Target, Putative Se/S carrier protein-like domain-containing protein from Gemmatimonadota: MTPVFTFQTTHHALWAEEVAAAHGVPVEVIPAPPAARARCSLALETLPEEVEPLAALLDTEGVPHALFTPVH
Starting binder, an antibody Fv, with each chain numbered sequentially from its own first residue: VH: QVQLVQSGAEVKKPGASVKVSCKASGYTSTDSGVHWVRQAPGQGLEWMGETLAKYDITTYNEKFKGKATMTRDTSTSTAYMELSSLRSEDTAVYYCTIHTFYPHYDRYWGQGTLVTVSS VL: DIVMTQTPLSLSVTPGQPASISCRSSQSLLYGGGNNYLEWYLQKPGQSPKLLIYKASNRASGVPDRFSGSGSGTDFTLKISRVEAEDVGVYYCFQTLDDLQTFGQGTKLEIK

Folding the sequences together gives this model.
């Protein structure tokens, strides 16, 4: 199961999407999984190998986010 | 460079409606959220809401639900904010604003549109 | 709603002297990784607002280094180390932690 990026607001989700695009990280905006209980209805999905690099980029840029790993 | 140009000042009577436009130019994309901010004469800034056309999301400050309607025309890079059932307390300058995040975190503002409601 | 409260609401400063403006939020603005989602804006007379500070302490592009922001959680401060004539206007704090974004009441800065 590949983790997805969840957010508190659309402001933060758009920020993350823009940082990803600027660094050539492929992302797809998806509906946030209900089980994540995220406040923002938007989540970002990326390739499994991109999860750790993108998380590090968002931490460096100070973009608030969380990782949610779907379960069975 | 991002620029936001708003429609000109309006004078309206109570009970009328007004539609303020905000046209974006420069390097903005249709993905940008357009926010609206009100400033009554001599008063502070008040966030009214945001439209995010790409994902069809509109968020209103509860205070302005039923009063304001925010829409987008992405083909002309123009956002609209309509005020209905105008009252004298709706007299204010209305700003549109767009946020960018990378490489520089910044916010771009329209020049403001004065809406005056008087009998 | 997150309520933003500024003090003072007005101040007069002699040119060349420091100025300090406080902002308190009704909820912590600290989230993820230790960042505070608090911004400062300046609205000069007759102009649209302009971003000065984001994430409590980062200067926006082109903002002079005499402007600095500090604070965390619920208490934040904007400082101007040496006030200049072009610094007159109204300063607003603004939170982006919640989808319902809110401004403080504003602090008017005047030159003595």
């Amino acid at each position: 199961m590949t983790p997805v990026f969840t957010f508190q607001t659309t402001h933060h989700a758009l920020w993350a999407e823009e940082v990803a695009a600027a660094h050539g990280v492929p992302v797809e905006v998806i509906p946030a999984p209900p089980a994540a209980r995220a406040r923002c209805s938007l989540a970002l999905e990326t390739l499994p190998e991109e999860v750790e690099p993108l998380a590090a980029l968002l931490d460096t840029e100070g973009v608030p986010h969380a990782l949610f790993t779907p379960v069975h | 460079q991002v620029q936001l140009v708003q429609s000109g000042a309006e004078v309206k009577k109570p009970g009328a409606s007004v539609k303020v436009s905000c046209k974006a130019s420069g390097y903005t994309s249709t993905d940008s959220g357009v926010h609206w901010v009100r400033q009554a004469p001599g008063q502070g800034l008040e966030w009214m809401g945001e439209t995010l056309a790409k994902y069809d999301i509109t968020t209103y400050n509860e205070k302005f639900k039923g009063k304001a309607t925010m829409t987008r025309d992405t083909s002309t890079s123009t956002a609209y904010m309509e005020l209905s059932s105008l009252r004298s307390e709706d007299t204010a300058v209305y700003y549109c604003t767009i946020h960018t995040f990378y490489p520089h975190y910044d916010r771009y503002w329209g020049q403001g549109t004065l809406v005056t409601v008087s009998s | 709603d997150i309520v933003m409260t500024q003090t003072p609401l007005s101040l007069s400063v002699t040119p060349g002297q420091p100025a300090s403006i406080s902002c308190r939020s009704s909820q912590s603005l600290l989230y993820g990784g230790g960042n505070n989602y608090l911004e400062w804006y300046l609205q000069k007379p007759g102009q649209s607002p302009k971003l000065l500070i984001y994430k409590a302490s980062n200067r926006a592009s082109g903002v002079p280094d005499r402007f600095s922001g500090s604070g965390s959680g619920t208490d934040f401060t904007l400082k101007i180390s040496r006030v200049e004539a072009e610094d007159v206007g109204v300063y607003y704090c603004f939170q982006t932690l919640d989808d319902l974004q809110t401004f403080g009441q504003g602090t008017k800065l005047e030159i003595k």
The structures and the binding effects described here are all computed, not measured, and any of them could be mistaken.

The first mutant carried heavy-chain T100→R, and its predicted binding to the target was on par with that of the running best, which at this point was the starting binder. Residue 100 sits in CDR-H3, where the threonine made only slight contact with the target's E18. The arginine formed a salt bridge with that same glutamate in the model. Opposite charges attract, so a gain might have been expected, but none was predicted. Perhaps the new attraction was offset by the cost of stripping water from two charged groups. The edit was not kept.

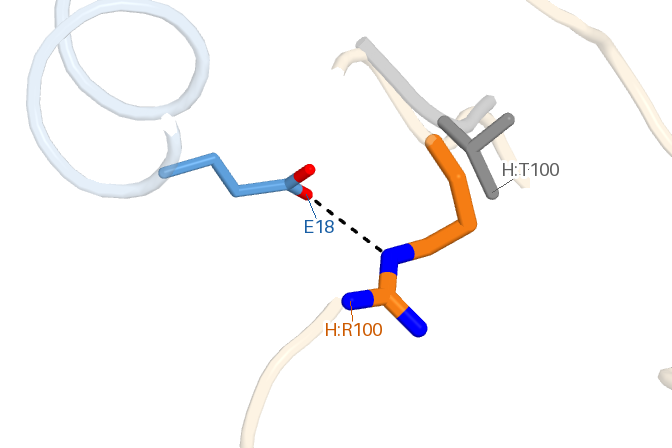
Close-up of heavy-chain T100→R beside the target's E18, with the old side chain in gray, the new one in orange and the target in blue. Each close-up shows one of several predicted models, with close polar atoms joined by dashes; the discussion ignores those that don't recur across predictions.

Light-chain G34→R likely made the binder a tighter one than the running best. Residue 34 is in CDR-L1. Glycine has no side chain to reach out with, and it made no lasting contact with the target. The arginine lay against the target's D59. The likely reason is charge: a positive side chain was placed beside a negative one where there had been nothing. R34 was carried forward into the running best.

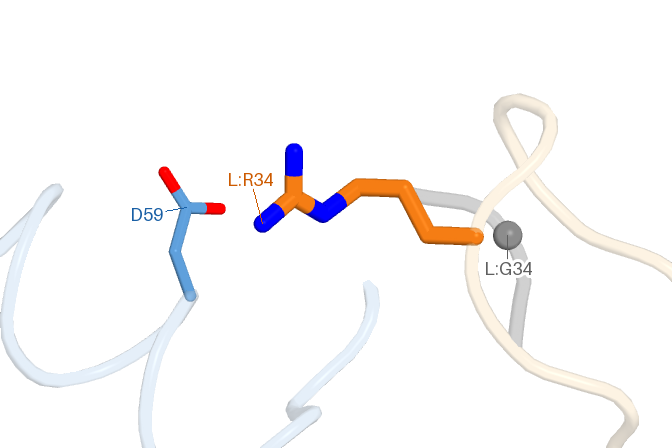
Close-up of light-chain G34→R, with the target's D59 drawn.

From what the model says, heavy-chain H99→N likely enhanced binding relative to the running best. Residue 99 is in CDR-H3, and it packed against the target's H11 both before and after the edit. Asparagine is smaller than histidine and has no aromatic ring, but it stayed polar and kept the same neighbor. The listed contacts therefore don't explain the gain, and it is best to leave the cause open. N99 joined R34 in the running best.

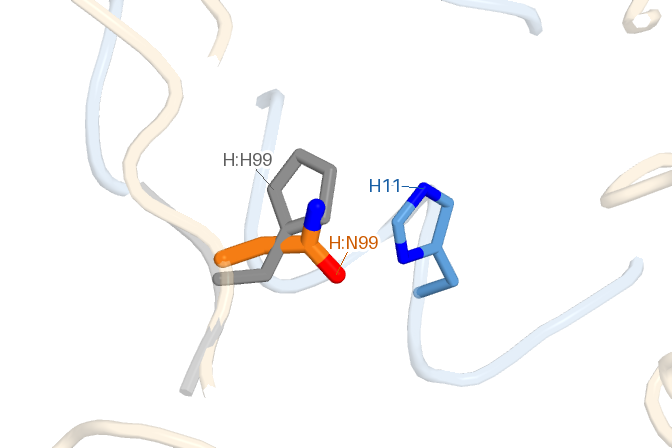
Close-up of heavy-chain H99→N, with the target's H11 drawn.

The next mutant carried light-chain L97→Y, and its predicted binding was stronger than that of the running best. Residue 97 lies in CDR-L3. Its backbone hydrogen-bonded to the target's Q8 with either side chain, so that contact did not change. What the tyrosine added was packing of its own against Q8. A broad ring that can lie over a neighbor while tolerating water probably suits this spot better than leucine did. Y97 was carried forward, alongside R34 and N99.

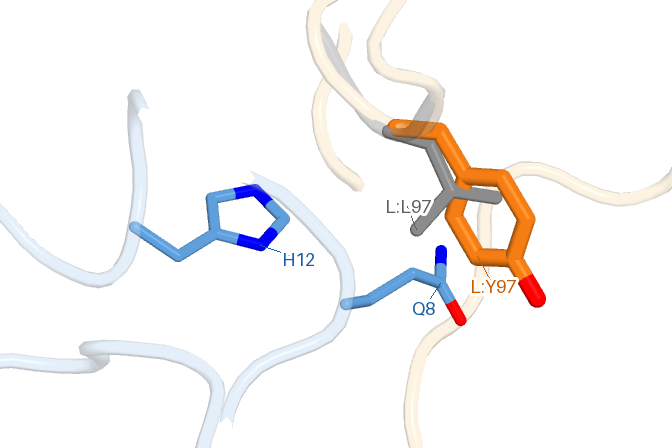
Close-up of light-chain L97→Y, with the target's Q8 and H12 drawn.

Heavy-chain Y105→P likely made the binder looser than the running best. In CDR-H3, Y105 hydrogen-bonded to the target's H11 and packed on the target's W15. Proline kept the packing on W15 but lost the hydrogen bond, having no polar side-chain group to make one. The change was also felt nearby: heavy-chain Y102 lost its packing on the target's V19 and E61 and its hydrogen bond to the target's H23. Proline's rigid backbone may have disturbed the loop. Y105 stayed.

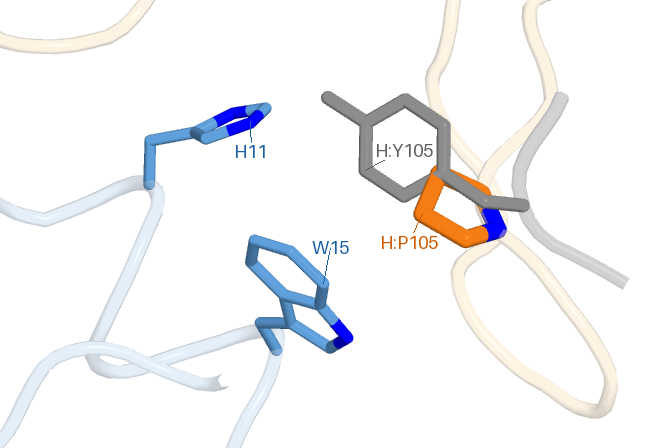
Close-up of heavy-chain Y105→P, with the target's H11 and W15 drawn.

From what the model says, heavy-chain Y102→K likely diminished binding greatly. This CDR-H3 tyrosine was one of the busiest residues in the running best. Its backbone hydrogen-bonded to the target's E18, its side chain packed on the target's V19, A22, H23 and E61, and it also hydrogen-bonded to H23. For the lysine mutant the model could not settle on a reliable placement, so no new contacts can be read. Lysine has a long, charged chain and no ring, which makes it a likely poor substitute in a spot built around packing. Y102 was retained.

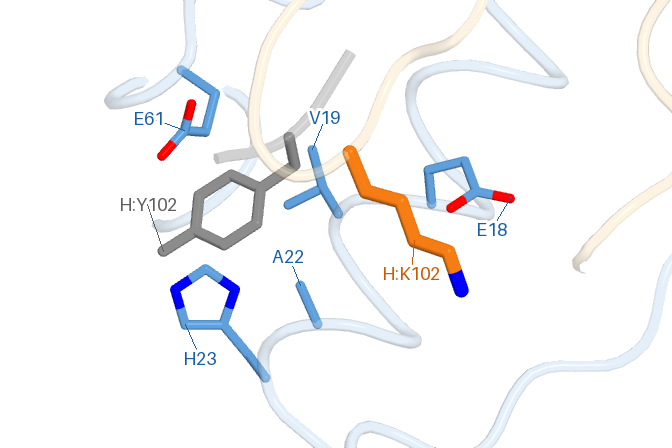
Close-up of heavy-chain Y102→K, with the target's E18, V19, A22, H23 and E61 drawn.

The same position was then given a greasy side chain. This mutant carried heavy-chain Y102→L, and its predicted binding was weaker than that of the running best. The leucine kept the backbone hydrogen bond to the target's E18 and packed on E18 and V19. It lost the tyrosine's contacts with the target's A22, H23 and E61, including the hydrogen bond to H23. The neighboring heavy-chain F101 also lost its backbone hydrogen bond to E18. Leucine is hydrophobic but smaller than tyrosine and has no hydroxyl, so it probably could not cover the same ground. The tyrosine stayed again.

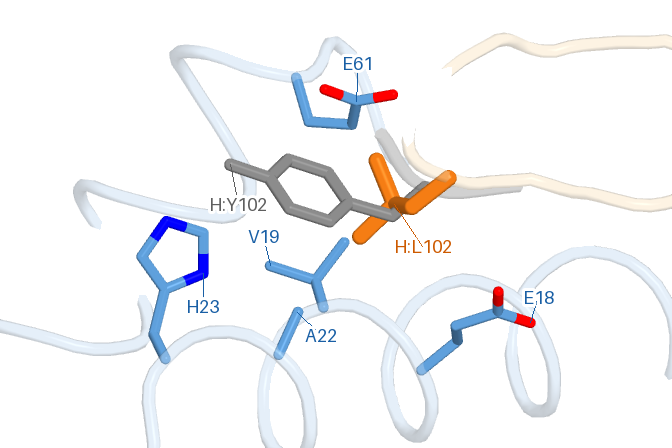
Close-up of heavy-chain Y102→L, with the target's E18, V19, A22, H23 and E61 drawn.

Light-chain Y97→W likely made the binder neither tighter nor looser than the running best. This edit revisited the CDR-L3 position where tyrosine had replaced leucine. Tryptophan kept the backbone hydrogen bond to the target's Q8 and the packing on Q8, and it added packing on the target's R39. The extra contact brought no predicted benefit. A large aromatic side chain seems to be enough here, whichever of the two it is. The running best kept Y97.

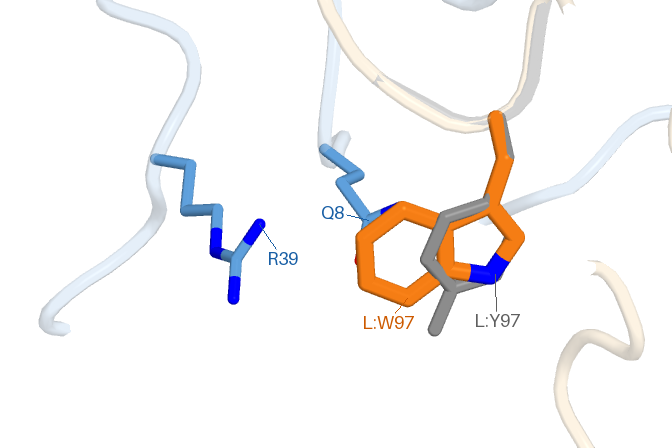
Close-up of light-chain Y97→W, with the target's Q8 and R39 drawn.

From what the model says, light-chain T96→D likely diminished binding. T96, also in CDR-L3, packed on the target's H11, and its backbone hydrogen-bonded to the target's H12. The aspartate kept both contacts and added a hydrogen bond to H11, while heavy-chain I57 gained packing on the target's T10. On contacts alone this mutant looks improved, so they don't explain the predicted loss. It is a useful reminder that an added hydrogen bond is not always added affinity. T96 remained in the running best.

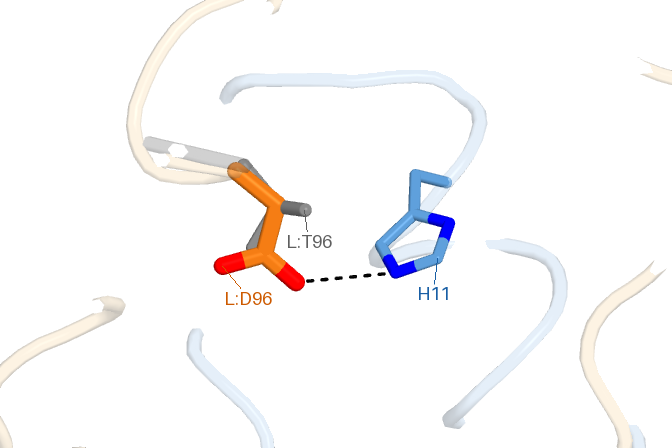
Close-up of light-chain T96→D, with the target's H11 drawn.

The next mutant carried light-chain K55→Y, and its predicted binding was much weaker than that of the running best. K55 is in CDR-L2. It packed on the target's W15 and G62, and its side chain hydrogen-bonded to the backbone of the target's E61. With tyrosine, the model gave no placement firm enough to read contacts from. The likely problem is the loss of a long, flexible, positively charged side chain, which a rigid ring does not replace. K55 was kept.

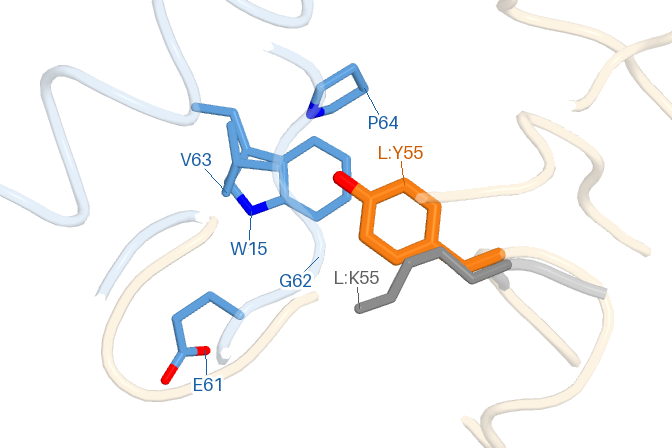
Close-up of light-chain K55→Y, the mutant laid onto the earlier design's pose, with the target's W15, E61, G62, V63 and P64 drawn.

Heavy-chain L52→R likely made the binder much looser than the running best. L52, in CDR-H2, packed on the target's T10 and L14. Arginine still packed on L14 but no longer on T10. Other contacts went too: heavy-chain E50 lost its hydrogen bond to T10, and heavy-chain Y102 lost its packing on the target's V19 and its hydrogen bond to the target's H23. A bulky charged side chain is probably a poor match for a greasy neighbor such as L14. L52 stayed in place.

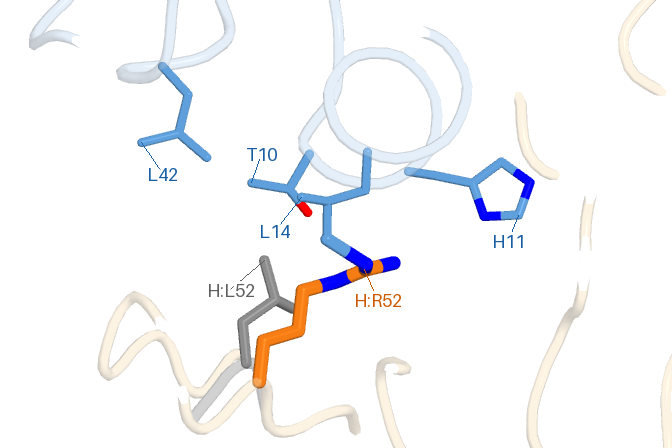
Close-up of heavy-chain L52→R, with the target's T10, H11, L14 and L42 drawn.

From what the model says, heavy-chain T100→N likely had no effect on binding. This was a second look at the CDR-H3 position where arginine had been tried. Asparagine, like threonine, is small, polar and uncharged, and it had the same marginal contact with the target's E18. Little changed at the interface, and little changed in the prediction. Together with the arginine result, this suggests a tolerant position. T100 was left as it was.

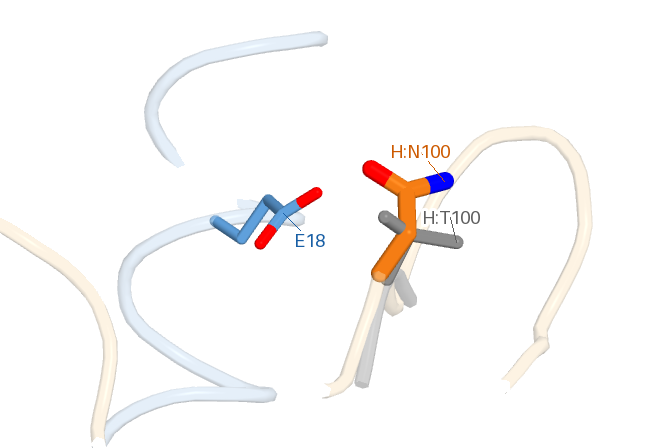
Close-up of heavy-chain T100→N, with the target's E18 drawn.

The next mutant carried heavy-chain Y105→G, and its predicted binding was much weaker than that of the running best. Glycine left no lasting contact where the tyrosine had hydrogen-bonded to the target's H11 and packed on the target's W15. The whole binder also shifted in the model. Heavy-chain D31 came close to the target's E18, setting two negative charges near each other. Heavy-chain Y55 and I57 gave up packing on the target's L42, picking up the target's E17 and T10 respectively, and heavy-chain E50 lost its hydrogen bond to T10. Without a side chain at 105, the binder had probably lost an anchor. Y105 was retained.

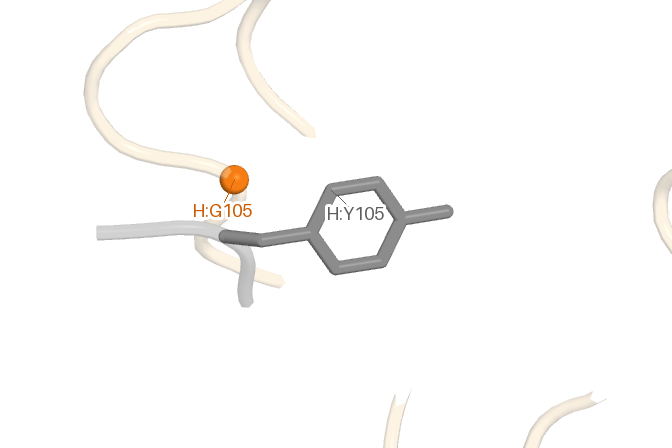
Close-up of heavy-chain Y105→G, the old binder laid onto the new pose, with no target residue close enough to be drawn.

Light-chain R34→Y likely made the binder looser than the running best. By this stage the CDR-L1 arginine was modelled in a salt bridge with the target's D59. Tyrosine carries no charge and made no lasting contact with the target. The simplest inference is that the ring could not replace the lost charge pairing. R34 stayed.

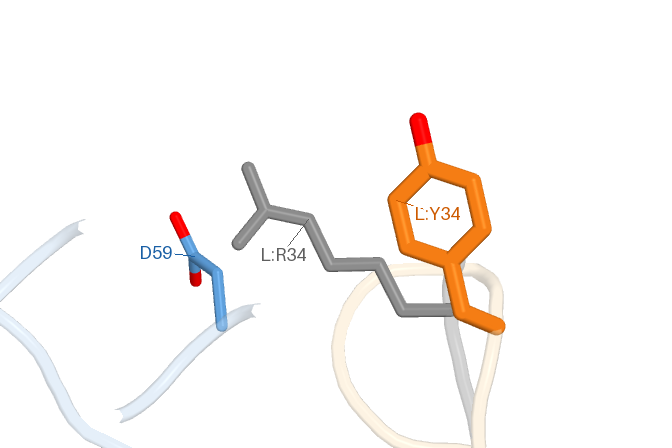
Close-up of light-chain R34→Y, with the target's D59 drawn.

From what the model says, light-chain R34→K likely had no effect on binding. Lysine is also positively charged, and it formed the same salt bridge with the target's D59. Set beside the glycine and tyrosine results, this points to positive charge as the feature that matters at residue 34, more than the exact shape of the side chain. The running best kept its arginine.

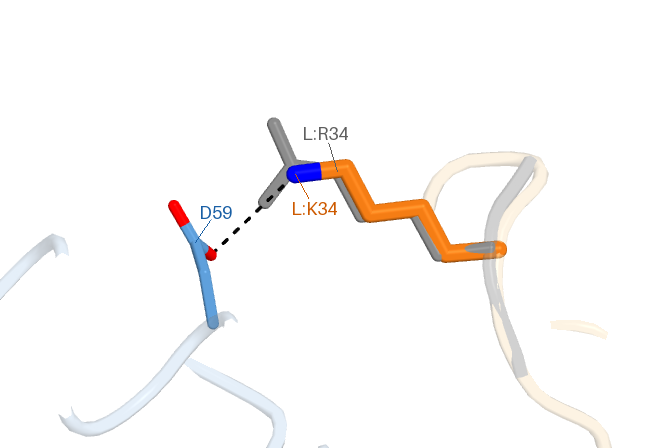
Close-up of light-chain R34→K, with the target's D59 drawn.

The next mutant carried heavy-chain Y27→F, and its predicted binding was on par with that of the running best. Y27 is in CDR-H1, where it hydrogen-bonded to the target's E18. Phenylalanine is tyrosine without the hydroxyl, so the hydrogen bond disappeared, and no lasting contact with the target replaced it. That hydrogen bond probably contributed little overall. Y27 was kept.

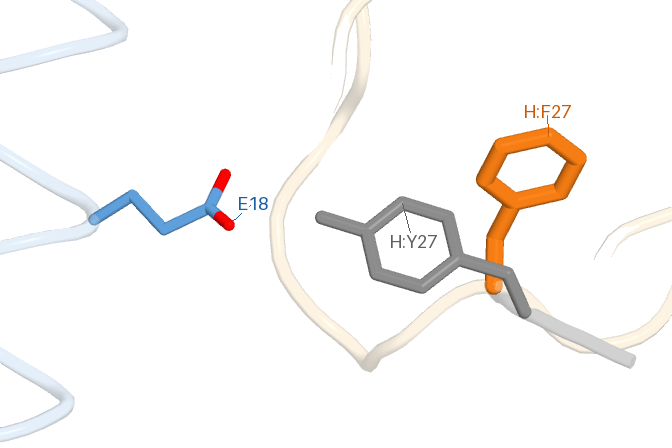
Close-up of heavy-chain Y27→F, with the target's E18 drawn.

Light-chain Y31→K likely made the binder much looser than the running best. This CDR-L1 tyrosine packed on the target's Q8, P64 and H65, and its side chain hydrogen-bonded to the backbone of H65. Lysine kept only the packing on P64. Two contacts elsewhere were lost as well: the backbone hydrogen bond from heavy-chain Y102 to the target's E18, and the salt bridge from light-chain R34 to the target's D59. A thin, charged chain probably covers this patch less well than an aromatic ring. Y31 remained.

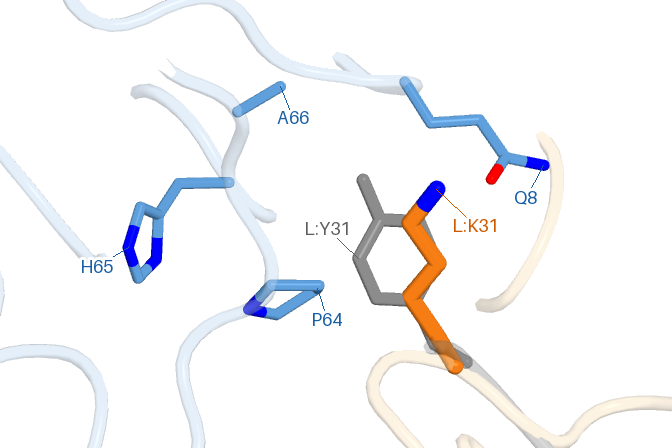
Close-up of light-chain Y31→K, with the target's Q8, P64, H65 and A66 drawn.

From what the model says, light-chain D98→E likely had no effect on binding. D98, in CDR-L3, formed a salt bridge with the target's R39. Glutamate has the same charge and one more carbon in its chain, yet in the model it lost that salt bridge and only brushed the target's T9. The salt bridge therefore seems to have mattered little to the prediction. D98 was left in place.

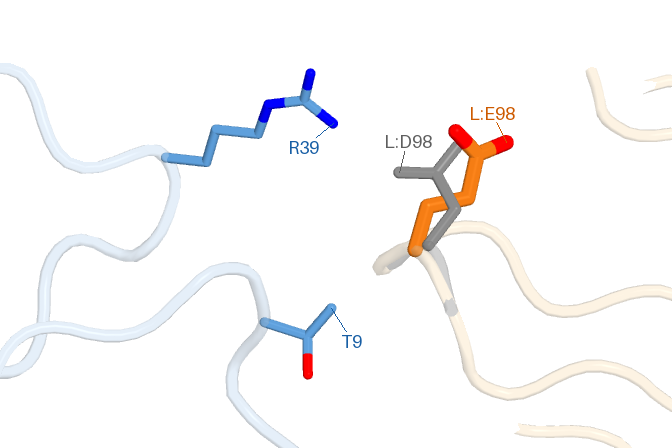
Close-up of light-chain D98→E, with the target's T9 and R39 drawn.

The overall best design was therefore the starting binder with three edits, light-chain G34→R, heavy-chain H99→N and light-chain L97→Y, and its binding was predicted to be much stronger than that of the start: VH: QVQLVQSGAEVKKPGASVKVSCKASGYTSTDSGVHWVRQAPGQGLEWMGETLAKYDITTYNEKFKGKATMTRDTSTSTAYMELSSLRSEDTAVYYCTINTFYPHYDRYWGQGTLVTVSS VL: DIVMTQTPLSLSVTPGQPASISCRSSQSLLYGGRNNYLEWYLQKPGQSPKLLIYKASNRASGVPDRFSGSGSGTDFTLKISRVEAEDVGVYYCFQTYDDLQTFGQGTKLEIK

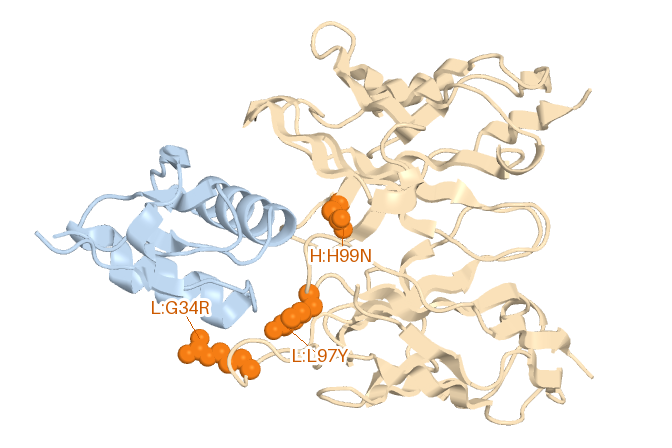
The whole final complex, with the target in pale blue, the binder in pale orange and the side chains that differ from the start shown as orange spheres.

What, then, did this target want from a binder? The predictions favored keeping tyrosine at heavy-chain 102 and 105. Y102 covered the target's V19, A22, H23 and E61, and neither lysine nor leucine could stand in for it. Y105 served the target's H11 and W15, and both proline and glycine were predicted to cost binding. At heavy-chain 52, a greasy side chain suited the target's L14, and arginine is one to avoid.

On the light chain, the predictions favored an aromatic residue at 31, against the target's Q8, P64 and H65, and lysine at 55, near the target's W15, E61 and G62. Only one replacement was tried at each of these, so the lesson is narrower. Residue 34 wanted a positive charge facing the target's D59, and arginine and lysine served equally well. Residue 97 favored a large aromatic over leucine, with tyrosine and tryptophan predicted to be equivalent. Aspartate at 96 is best avoided, and asparagine was favored over histidine at heavy-chain 99, though the contacts explain neither result.

Some positions were forgiving. Heavy-chain 100 accepted threonine, arginine or asparagine, heavy-chain 27 did as well without its hydroxyl, and light-chain 98 accepted either acid. The general lesson is to protect the well-packed tyrosines first, then place charge where an opposite charge on the target is unanswered, and not to assume that every new salt bridge or hydrogen bond will improve the predicted binding.